Editing a minibinder against a MazF family transcriptional regulator

The target is a MazF family transcriptional regulator with this sequence: MLRRGEIWRIDGARERLGLVISSDVYNGTDVPIVIVAEVVAEELLRDSPLAVAMGEYVIMPDRISAPMKKWFGECVDVADSDTMARVSRALRTLQNL

The starting binder has this sequence: SFMDIFLNAAEDEFTRVFLANGGLEKFLAKGMTLDEVDKELKKILKDAYKKLEKLLKSKKFKKELKQVFKNFIKAIKKDYKKSQ

A model of the two together, with the target as the first chain:
Amino acid sequence: MLRRGEIWRIDGARERLGLVISSDVYNGTDVPIVIVAEVVAEELLRDSPLAVAMGEYVIMPDRISAPMKKWFGECVDVADSDTMARVSRALRTLQNL
Amino acid sequence: SFMDIFLNAAEDEFTRVFLANGGLEKFLAKGMTLDEVDKELKKILKDAYKKLEKLLKSKKFKKELKQVFKNFIKAIKKDYKKSQ
């Protein structure tokens, strides 16, 4: 099962890195997708609005996608609680919550 | 990059349209061959492809979009083959 906070290489039509942001309740259903925030390794994107730095990664909470579960190949990292708190705050800011 | 944002959005739109048209379950229920799946995917994605093609006036974008379209169909056919 895919879990919120995991960073995966996703190989559909394009190879991407994504941080799972959908809840584990949602991820555990039969729905064929999960919701991710794009993850990039571009230092210049650290200055983007809402960007959350995690080592060499930049998590982009405003670049949301719904890739197929079947396209998740390899879990490459797990964001710690501090990073996820920052991501969650960015998502709340994005949605005015 | 700017190009990557549009190409990722294109894959996402193909995924949305595919699922809105019944996803793999439609193909499995009908016992379709891979050739039939290929033709059906091209049919259901045609309008989305034409709309996306107009997003940028770039030969590079149009070439890359065509590749994303082909790769998307290939990925779905791979998933279908595994599901049979």

All structures and effects on binding described here come from a structure prediction model, and none has been measured in a laboratory.

1. Q: Binder A75, in helix 4, rests against target W71. What does A75V do? A: The predicted effect is positive, and this mutant becomes the working design. Valine keeps the contact, and its larger nonpolar side chain probably fits the tryptophan ring more snugly. Elsewhere, binder D12 gives up a hydrogen bond to target S65.

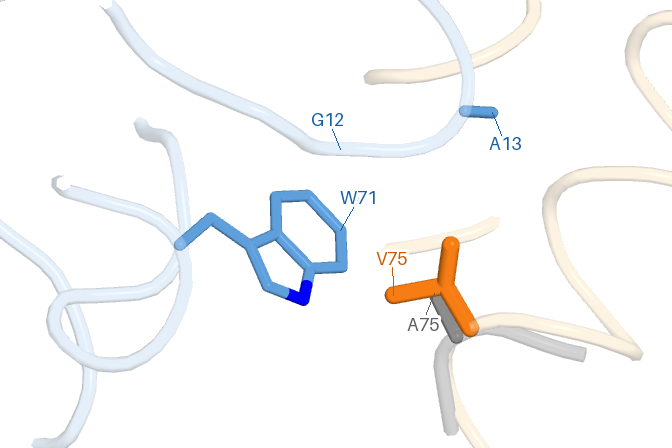
A75V beside target G12, A13 and W71, with the old side chain gray, the new one orange and target residues blue. The close-ups each come from a single predicted structure, whose polar contacts are dashed; only those that persist from model to model count as bonds in the text.

2. Q: Binder L7, in helix 1, lies along target R14. How does L7S fare? A: Its predicted effect is negative, so leucine stays. Serine only grazes R14, and despite new hydrogen bonds elsewhere, binder E11 loses its bond to the R14 backbone and binder D12 its salt bridge with target R16. Leucine probably covers the arginine's hydrocarbon stem better.

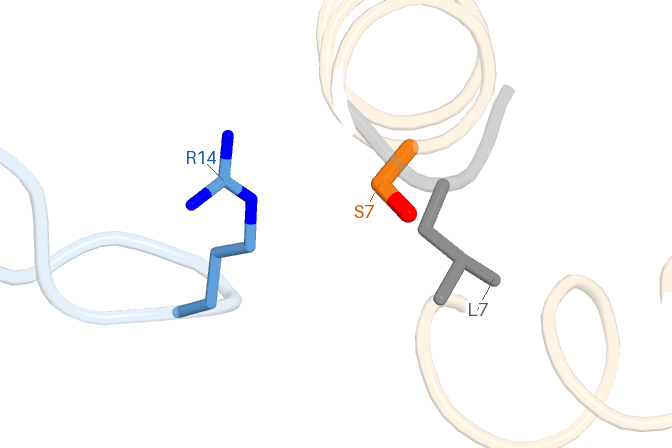
L7S beside target R14.

3. Q: Binder N8, in helix 1, hydrogen-bonds to target R14 and E38 and touches target R16. What follows from N8T? A: The predicted effect is about neutral, and the working design stands. Threonine retains only the R14 bond, while binder D12 trades its R16 salt bridge for a hydrogen bond to the backbone of target A66. These changes may roughly cancel.

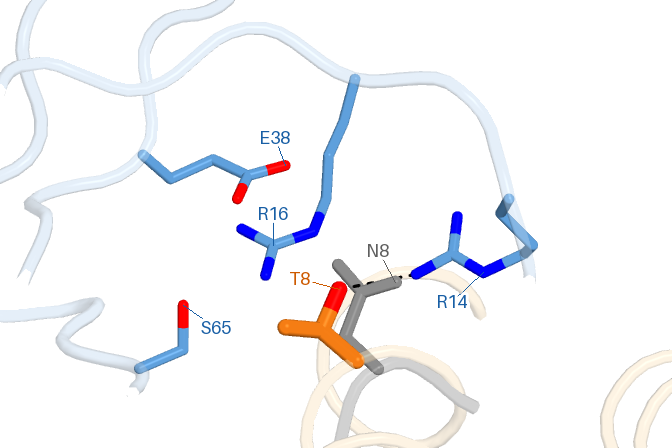
N8T among target R14, R16, E38 and S65.

4. Q: Binder L7 meets target R14, whereas binder A9 in helix 1 and K30 in helix 2 have no lasting target contact. What about L7S/A9G/K30E? A: Together they have a roughly neutral predicted effect and are not adopted. This time serine stays against R14, and the other new residues remain off the interface. Since L7S alone is unfavorable, one or both companions may compensate for it.

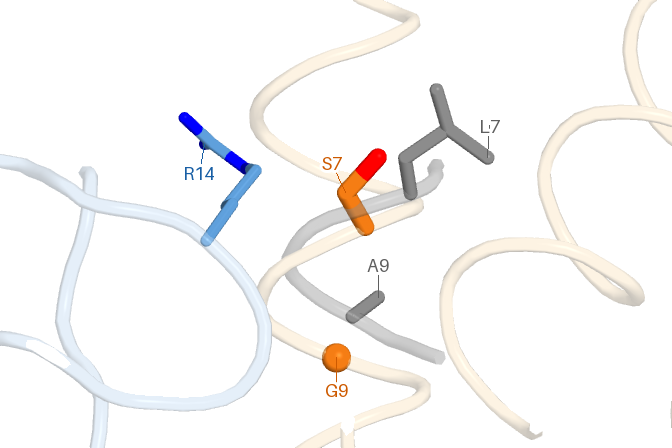
L7S and A9G, with target R14.

5. Q: N8T/K30E/K82E changes binder N8, which contacts target R14, R16 and E38, plus lysines in helices 2 and 4 with no regular target partner. What happens? A: The predicted effect is positive, and all three edits enter the working design. Binder T8 bonds to target R14, and binder D12 again switches from target R16 to the A66 backbone. Neither glutamate engages the target, so the contacts do not explain the gain. Added negative charge might suit this arginine-rich site, but no single edit can be credited.

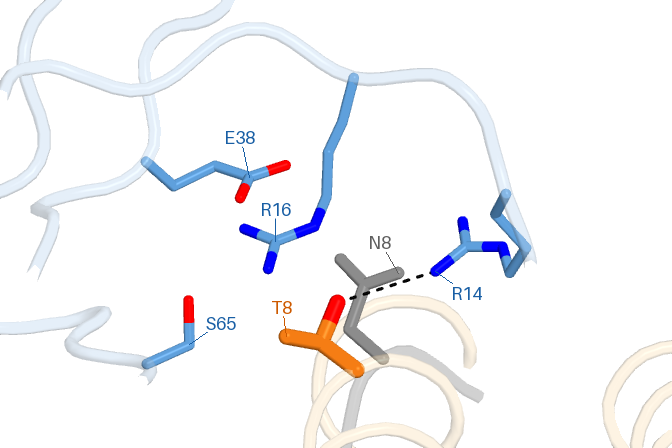
N8T with target R14, R16, E38 and S65.

6. Q: Binder I76, in helix 4, just brushes target W71. What comes of I76F? A: A strongly negative predicted effect rules it out. Phenylalanine finds no consistent target contact, binder L24 leaves target K70, and binder D79 loses its hydrogen bond to W71. The bulky ring may disturb how the binder's helices sit together at this edge of the site.

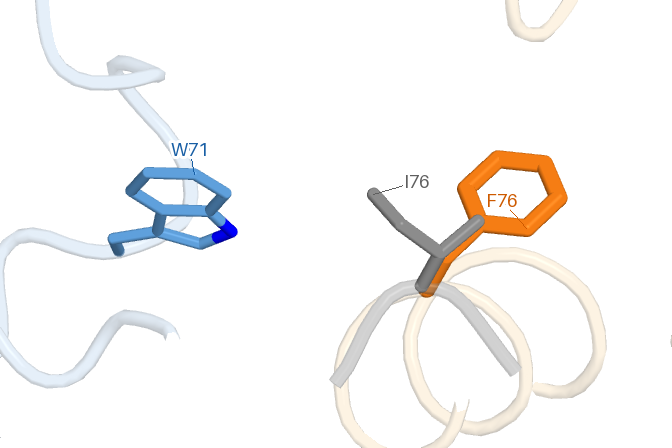
I76F near target W71.

7. Q: Binder S83, at the end of helix 4, lightly touches target K70. How does S83P compare? A: The predicted effect is negative, and serine is retained. Proline makes no sustained target contact, and binder L24 and D79 again lose their respective links to target K70 and W71. Because proline lacks the backbone NH used in helical hydrogen bonding, it may distort the helix end.

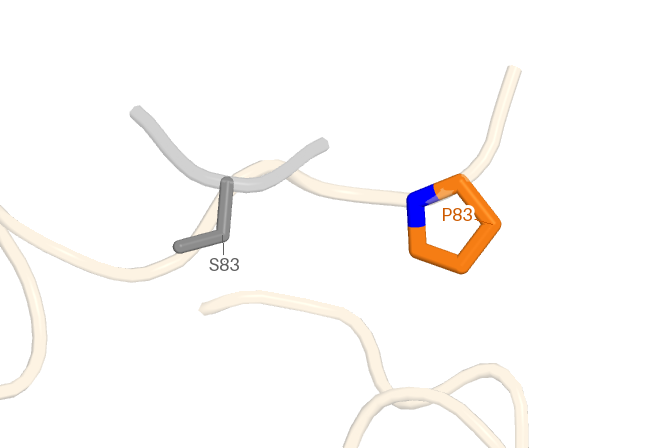
S83P, with the old binder laid onto the new pose and no target residue close enough to draw.

8. Q: Binder D4 in helix 1 forms a salt bridge with target R14. In helix 4, binder N71 touches target A13 and bonds to its backbone, while binder D79 touches target K70 and bonds to W71. What does D4E/N71V/D79H do? A: Its predicted effect is strongly negative, and it is dropped. Binder E4 loses the bridge and sits near the like-charged target E38. Binder V71 and H79 still touch A13 and K70 respectively, but the hydrogen bonds disappear, as does the salt bridge from binder E11 to target R16. This broad loss of polar pairing is the likely cause, though each edit's share is unknown.

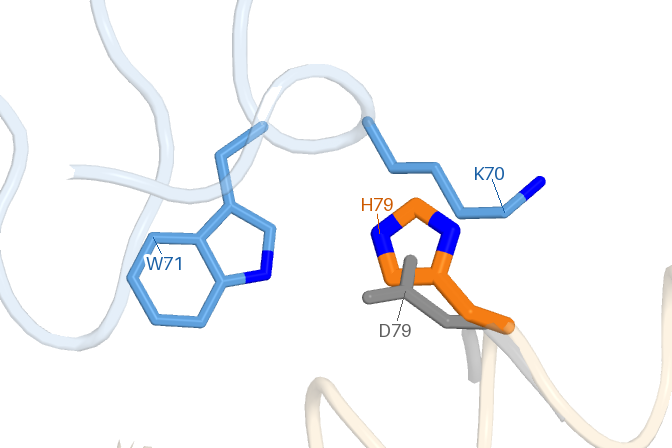
D79H beside target K70 and W71.

9. Q: Binder L7 lies against target R14, while binder L24 in helix 2 and, faintly, S83 touch target K70. What results from L7K/L24K/S83D? A: The working design stays, because the predicted effect is strongly negative. Binder D83 gains a salt bridge with K70, but binder K24 puts positive charge beside that same lysine. Binder K7 lies against R14, which loses its contacts with binder D4 and V68. Repulsion between positive side chains plausibly outweighs the new bridge.

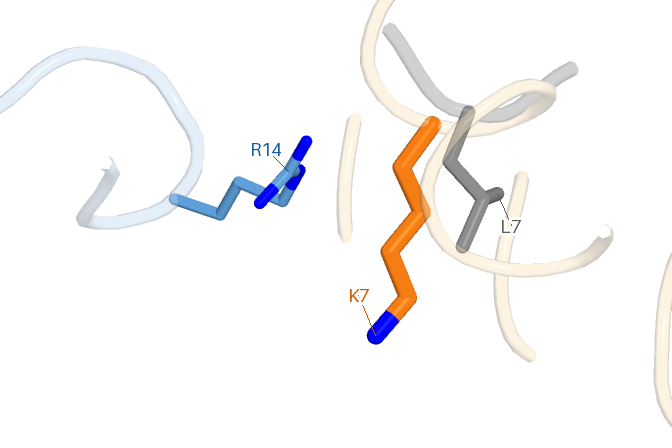
L7K beside target R14.

10. Q: Binder D12 in helix 1 touches target S65 and bonds to the A66 backbone. In helix 4, binder F72 leans on target W71, which binder I76 brushes. How does D12E/F72A/I76K turn out? A: The predicted effect is strongly negative, and the mutant is discarded. The model cannot place it reliably, so there are no new contacts to interpret. Lengthening the acid, removing the aromatic ring and charging a nonpolar position could each contribute.

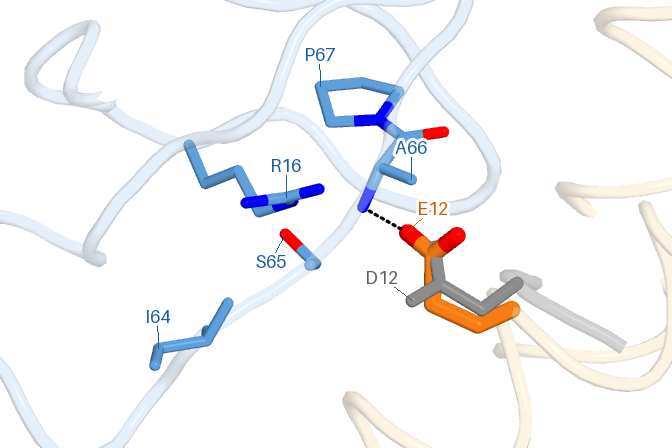
D12E with target R16, I64, S65, A66 and P67.

11. Q: Binder S1, at the chain's tip, grazes target R63, and binder L19 in helix 1 nestles against target P32 and M68. What about S1W/L19M? A: This pair has a strongly negative predicted effect and is left behind. Tryptophan finds no stable target partner, while methionine keeps leucine's neighbors. Such modest contact changes do not account for so large a decline.

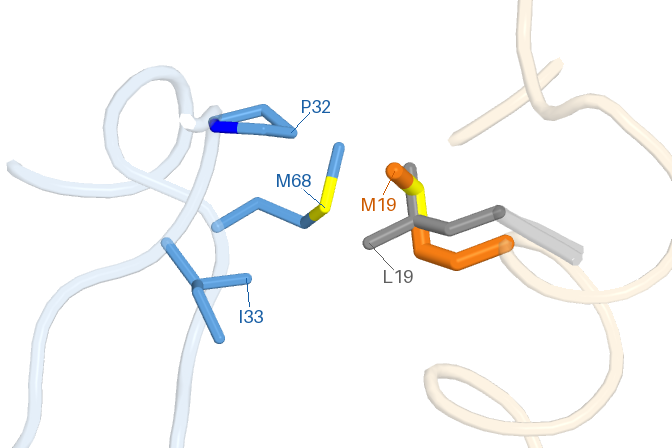
L19M beside target P32, I33 and M68.

12. Q: Binder E11, in helix 1, hydrogen-bonds to the backbone of target A13 and R14, touches target A13 and W71, and forms a salt bridge with target R16. What does E11L bring? A: The predicted effect is strongly negative, so glutamate remains. No trustworthy bound arrangement emerges. Leucine's side chain can neither accept hydrogen bonds nor pair with arginine, which suggests that the carboxylate anchors the binder to this target loop.

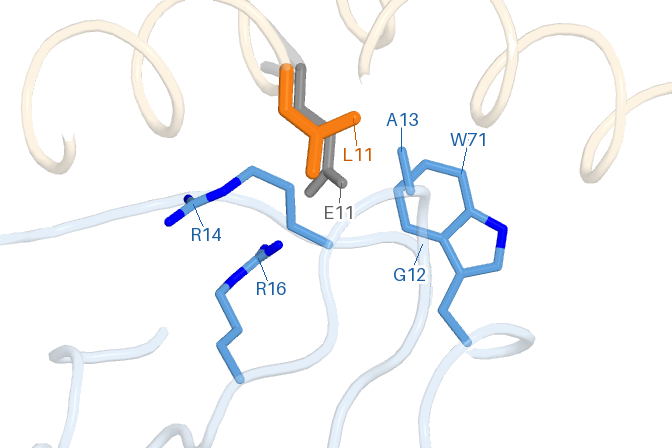
E11L among target G12, A13, R14, R16 and W71.

13. Q: Binder E11 contacts target A13, R14 and R16, and shares target W71 with binder F72. How does E11D/F72Y do? A: Here too the predicted effect is strongly negative, the placement is uncertain, and the edits are set aside. Aspartate keeps the charge but may be too short to reach both the loop backbone and R16. Tyrosine's added hydroxyl could also interfere, and this mutant cannot separate the two.

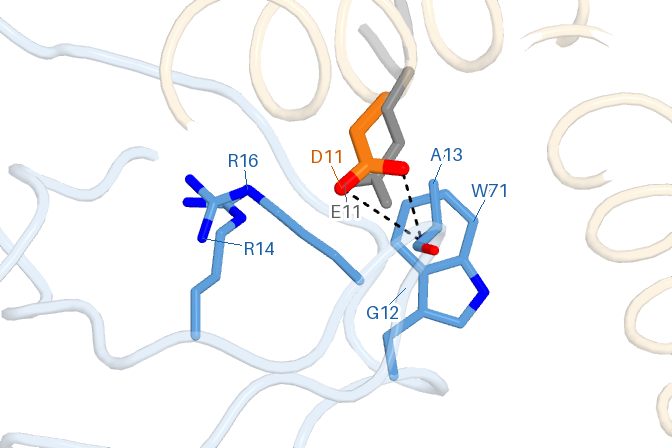
E11D among target G12, A13, R14, R16 and W71.

14. Q: Neither binder A9 in helix 1 nor binder M32 in a loop is in regular contact with the target. What does A9G/M32L do? A: Its predicted effect is positive, and both edits join the working design. The new residues also stay off the interface, so the contacts offer no explanation. A subtle adjustment of the binder's own fold is possible.

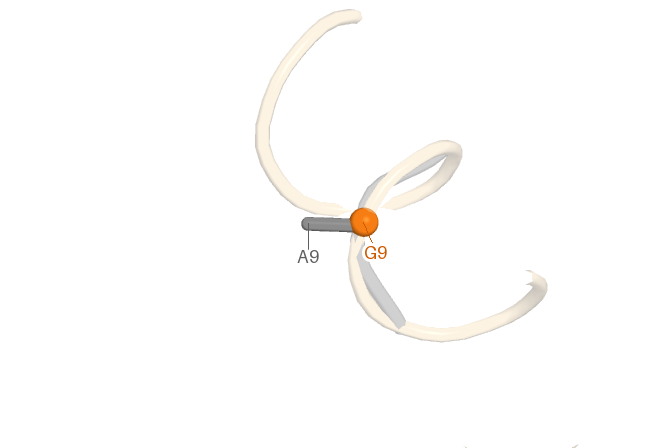
A9G, with no target residue near enough to draw.

15. Q: Binder D4 holds target R14 through a salt bridge and a backbone hydrogen bond, while lying near the like-charged target E42. Binder T8 also bonds to R14. What follows from D4L/T8S? A: With a strongly negative predicted effect, the mutant is not kept. The hydrogen bonds survive, but leucine cannot form the salt bridge. Binder L19, L24 and V68 also lose touch with target M68, K70 and R14 respectively, although binder D79 gains a bridge to K70. Losing the charge pair may shift the binder, though T8S could contribute.

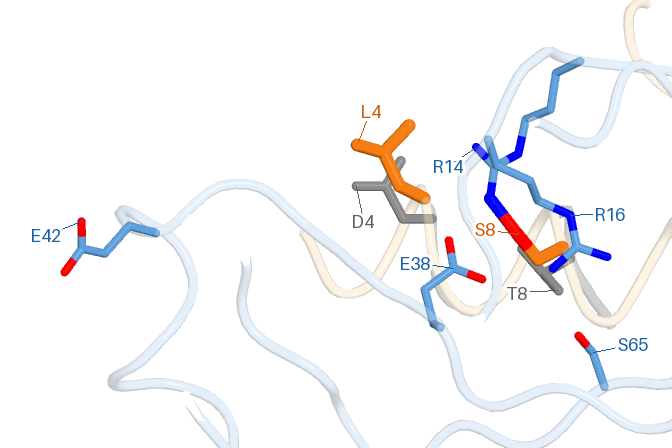
T8S and D4L with target R14, R16, E38, E42 and S65.

16. Q: Binder L7 rests on target R14, while binder D38 and L55 in helix 3 lack persistent target contacts. What comes of L7S/D38E/L55Q? A: The predicted effect is strongly negative, leaving the working design unchanged. The model gives no dependable position for this mutant. L7S is unfavorable alone, and a polar glutamine might weaken the binder's internal packing, but the cause remains unresolved.

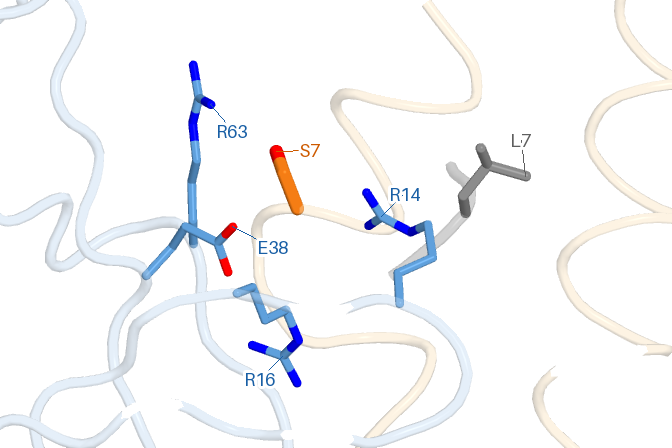
L7S, with the mutant laid onto the earlier design's pose beside target R14, R16, E38 and R63.

17. Q: In binder helix 4, L65 has no settled target contact, V68 touches target R14, and V75 touches target G12 and W71. How does L65F/V68F/V75F fare? A: Its predicted effect is strongly negative, and it is not adopted. Binder F68 and F75 both reach target A13, but F75 leaves W71. Binder E11, L19 and L24 lose their close fit against target A13, M68 and K70 respectively. The larger rings probably crowd the target loop and push other parts of the interface apart.

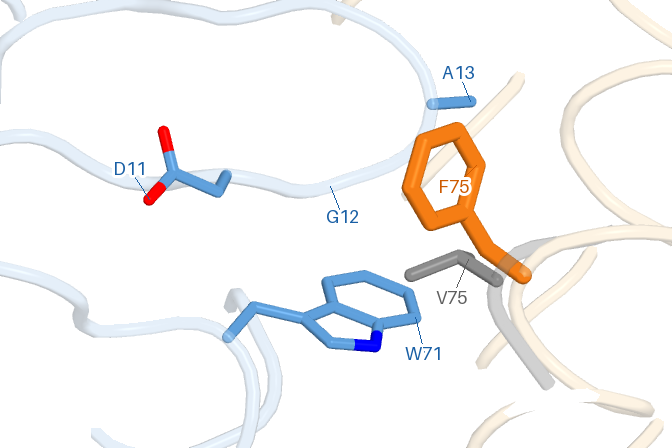
V75F with target D11, G12, A13 and W71.

The best design overall is mutant 14, which carries N8T/A9G/K30E/M32L/A75V/K82E relative to the start. The combined predicted effect is strongly positive, and the model is confident about the interface. Its sequence is: SFMDIFLTGAEDEFTRVFLANGGLEKFLAEGLTLDEVDKELKKILKDAYKKLEKLLKSKKFKKELKQVFKNFIKVIKKDYKESQ

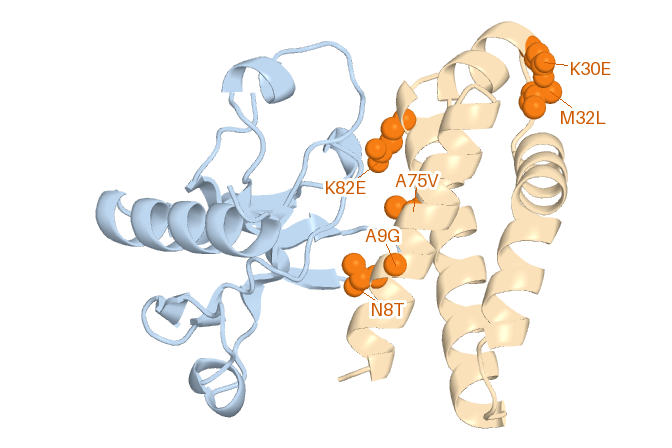
The whole final complex, with the target pale blue, the binder pale orange and side chains that differ from the start as orange spheres.

The predictions favor a binder whose helix 1 meets the target's arginines and exposed loop backbone with well-placed polar groups. Glutamate at binder position 11 has the clearest support, reaching both the target A13 backbone and R16. Around target R14, the favored binder residues are aspartate at 4, leucine at 7, a hydrogen-bonding threonine or asparagine at 8, and valine at 68. Binder D12, N71 and D79 add hydrogen bonds to target A66, A13 and W71 respectively. The evidence for binder positions 4, 12, 68, 71 and 79 comes only from combined edits.

For nonpolar contact, the predictions favor a compact valine at binder position 75, alongside binder F72, against target W71. Binder I5 covers target R63, T15 and L19 cover target M68, and L24 meets target K70. The predictions argue against removing or resizing the interface acids, placing lysines next to target R14 and K70, adding aromatic bulk along helix 4, or putting proline at its end.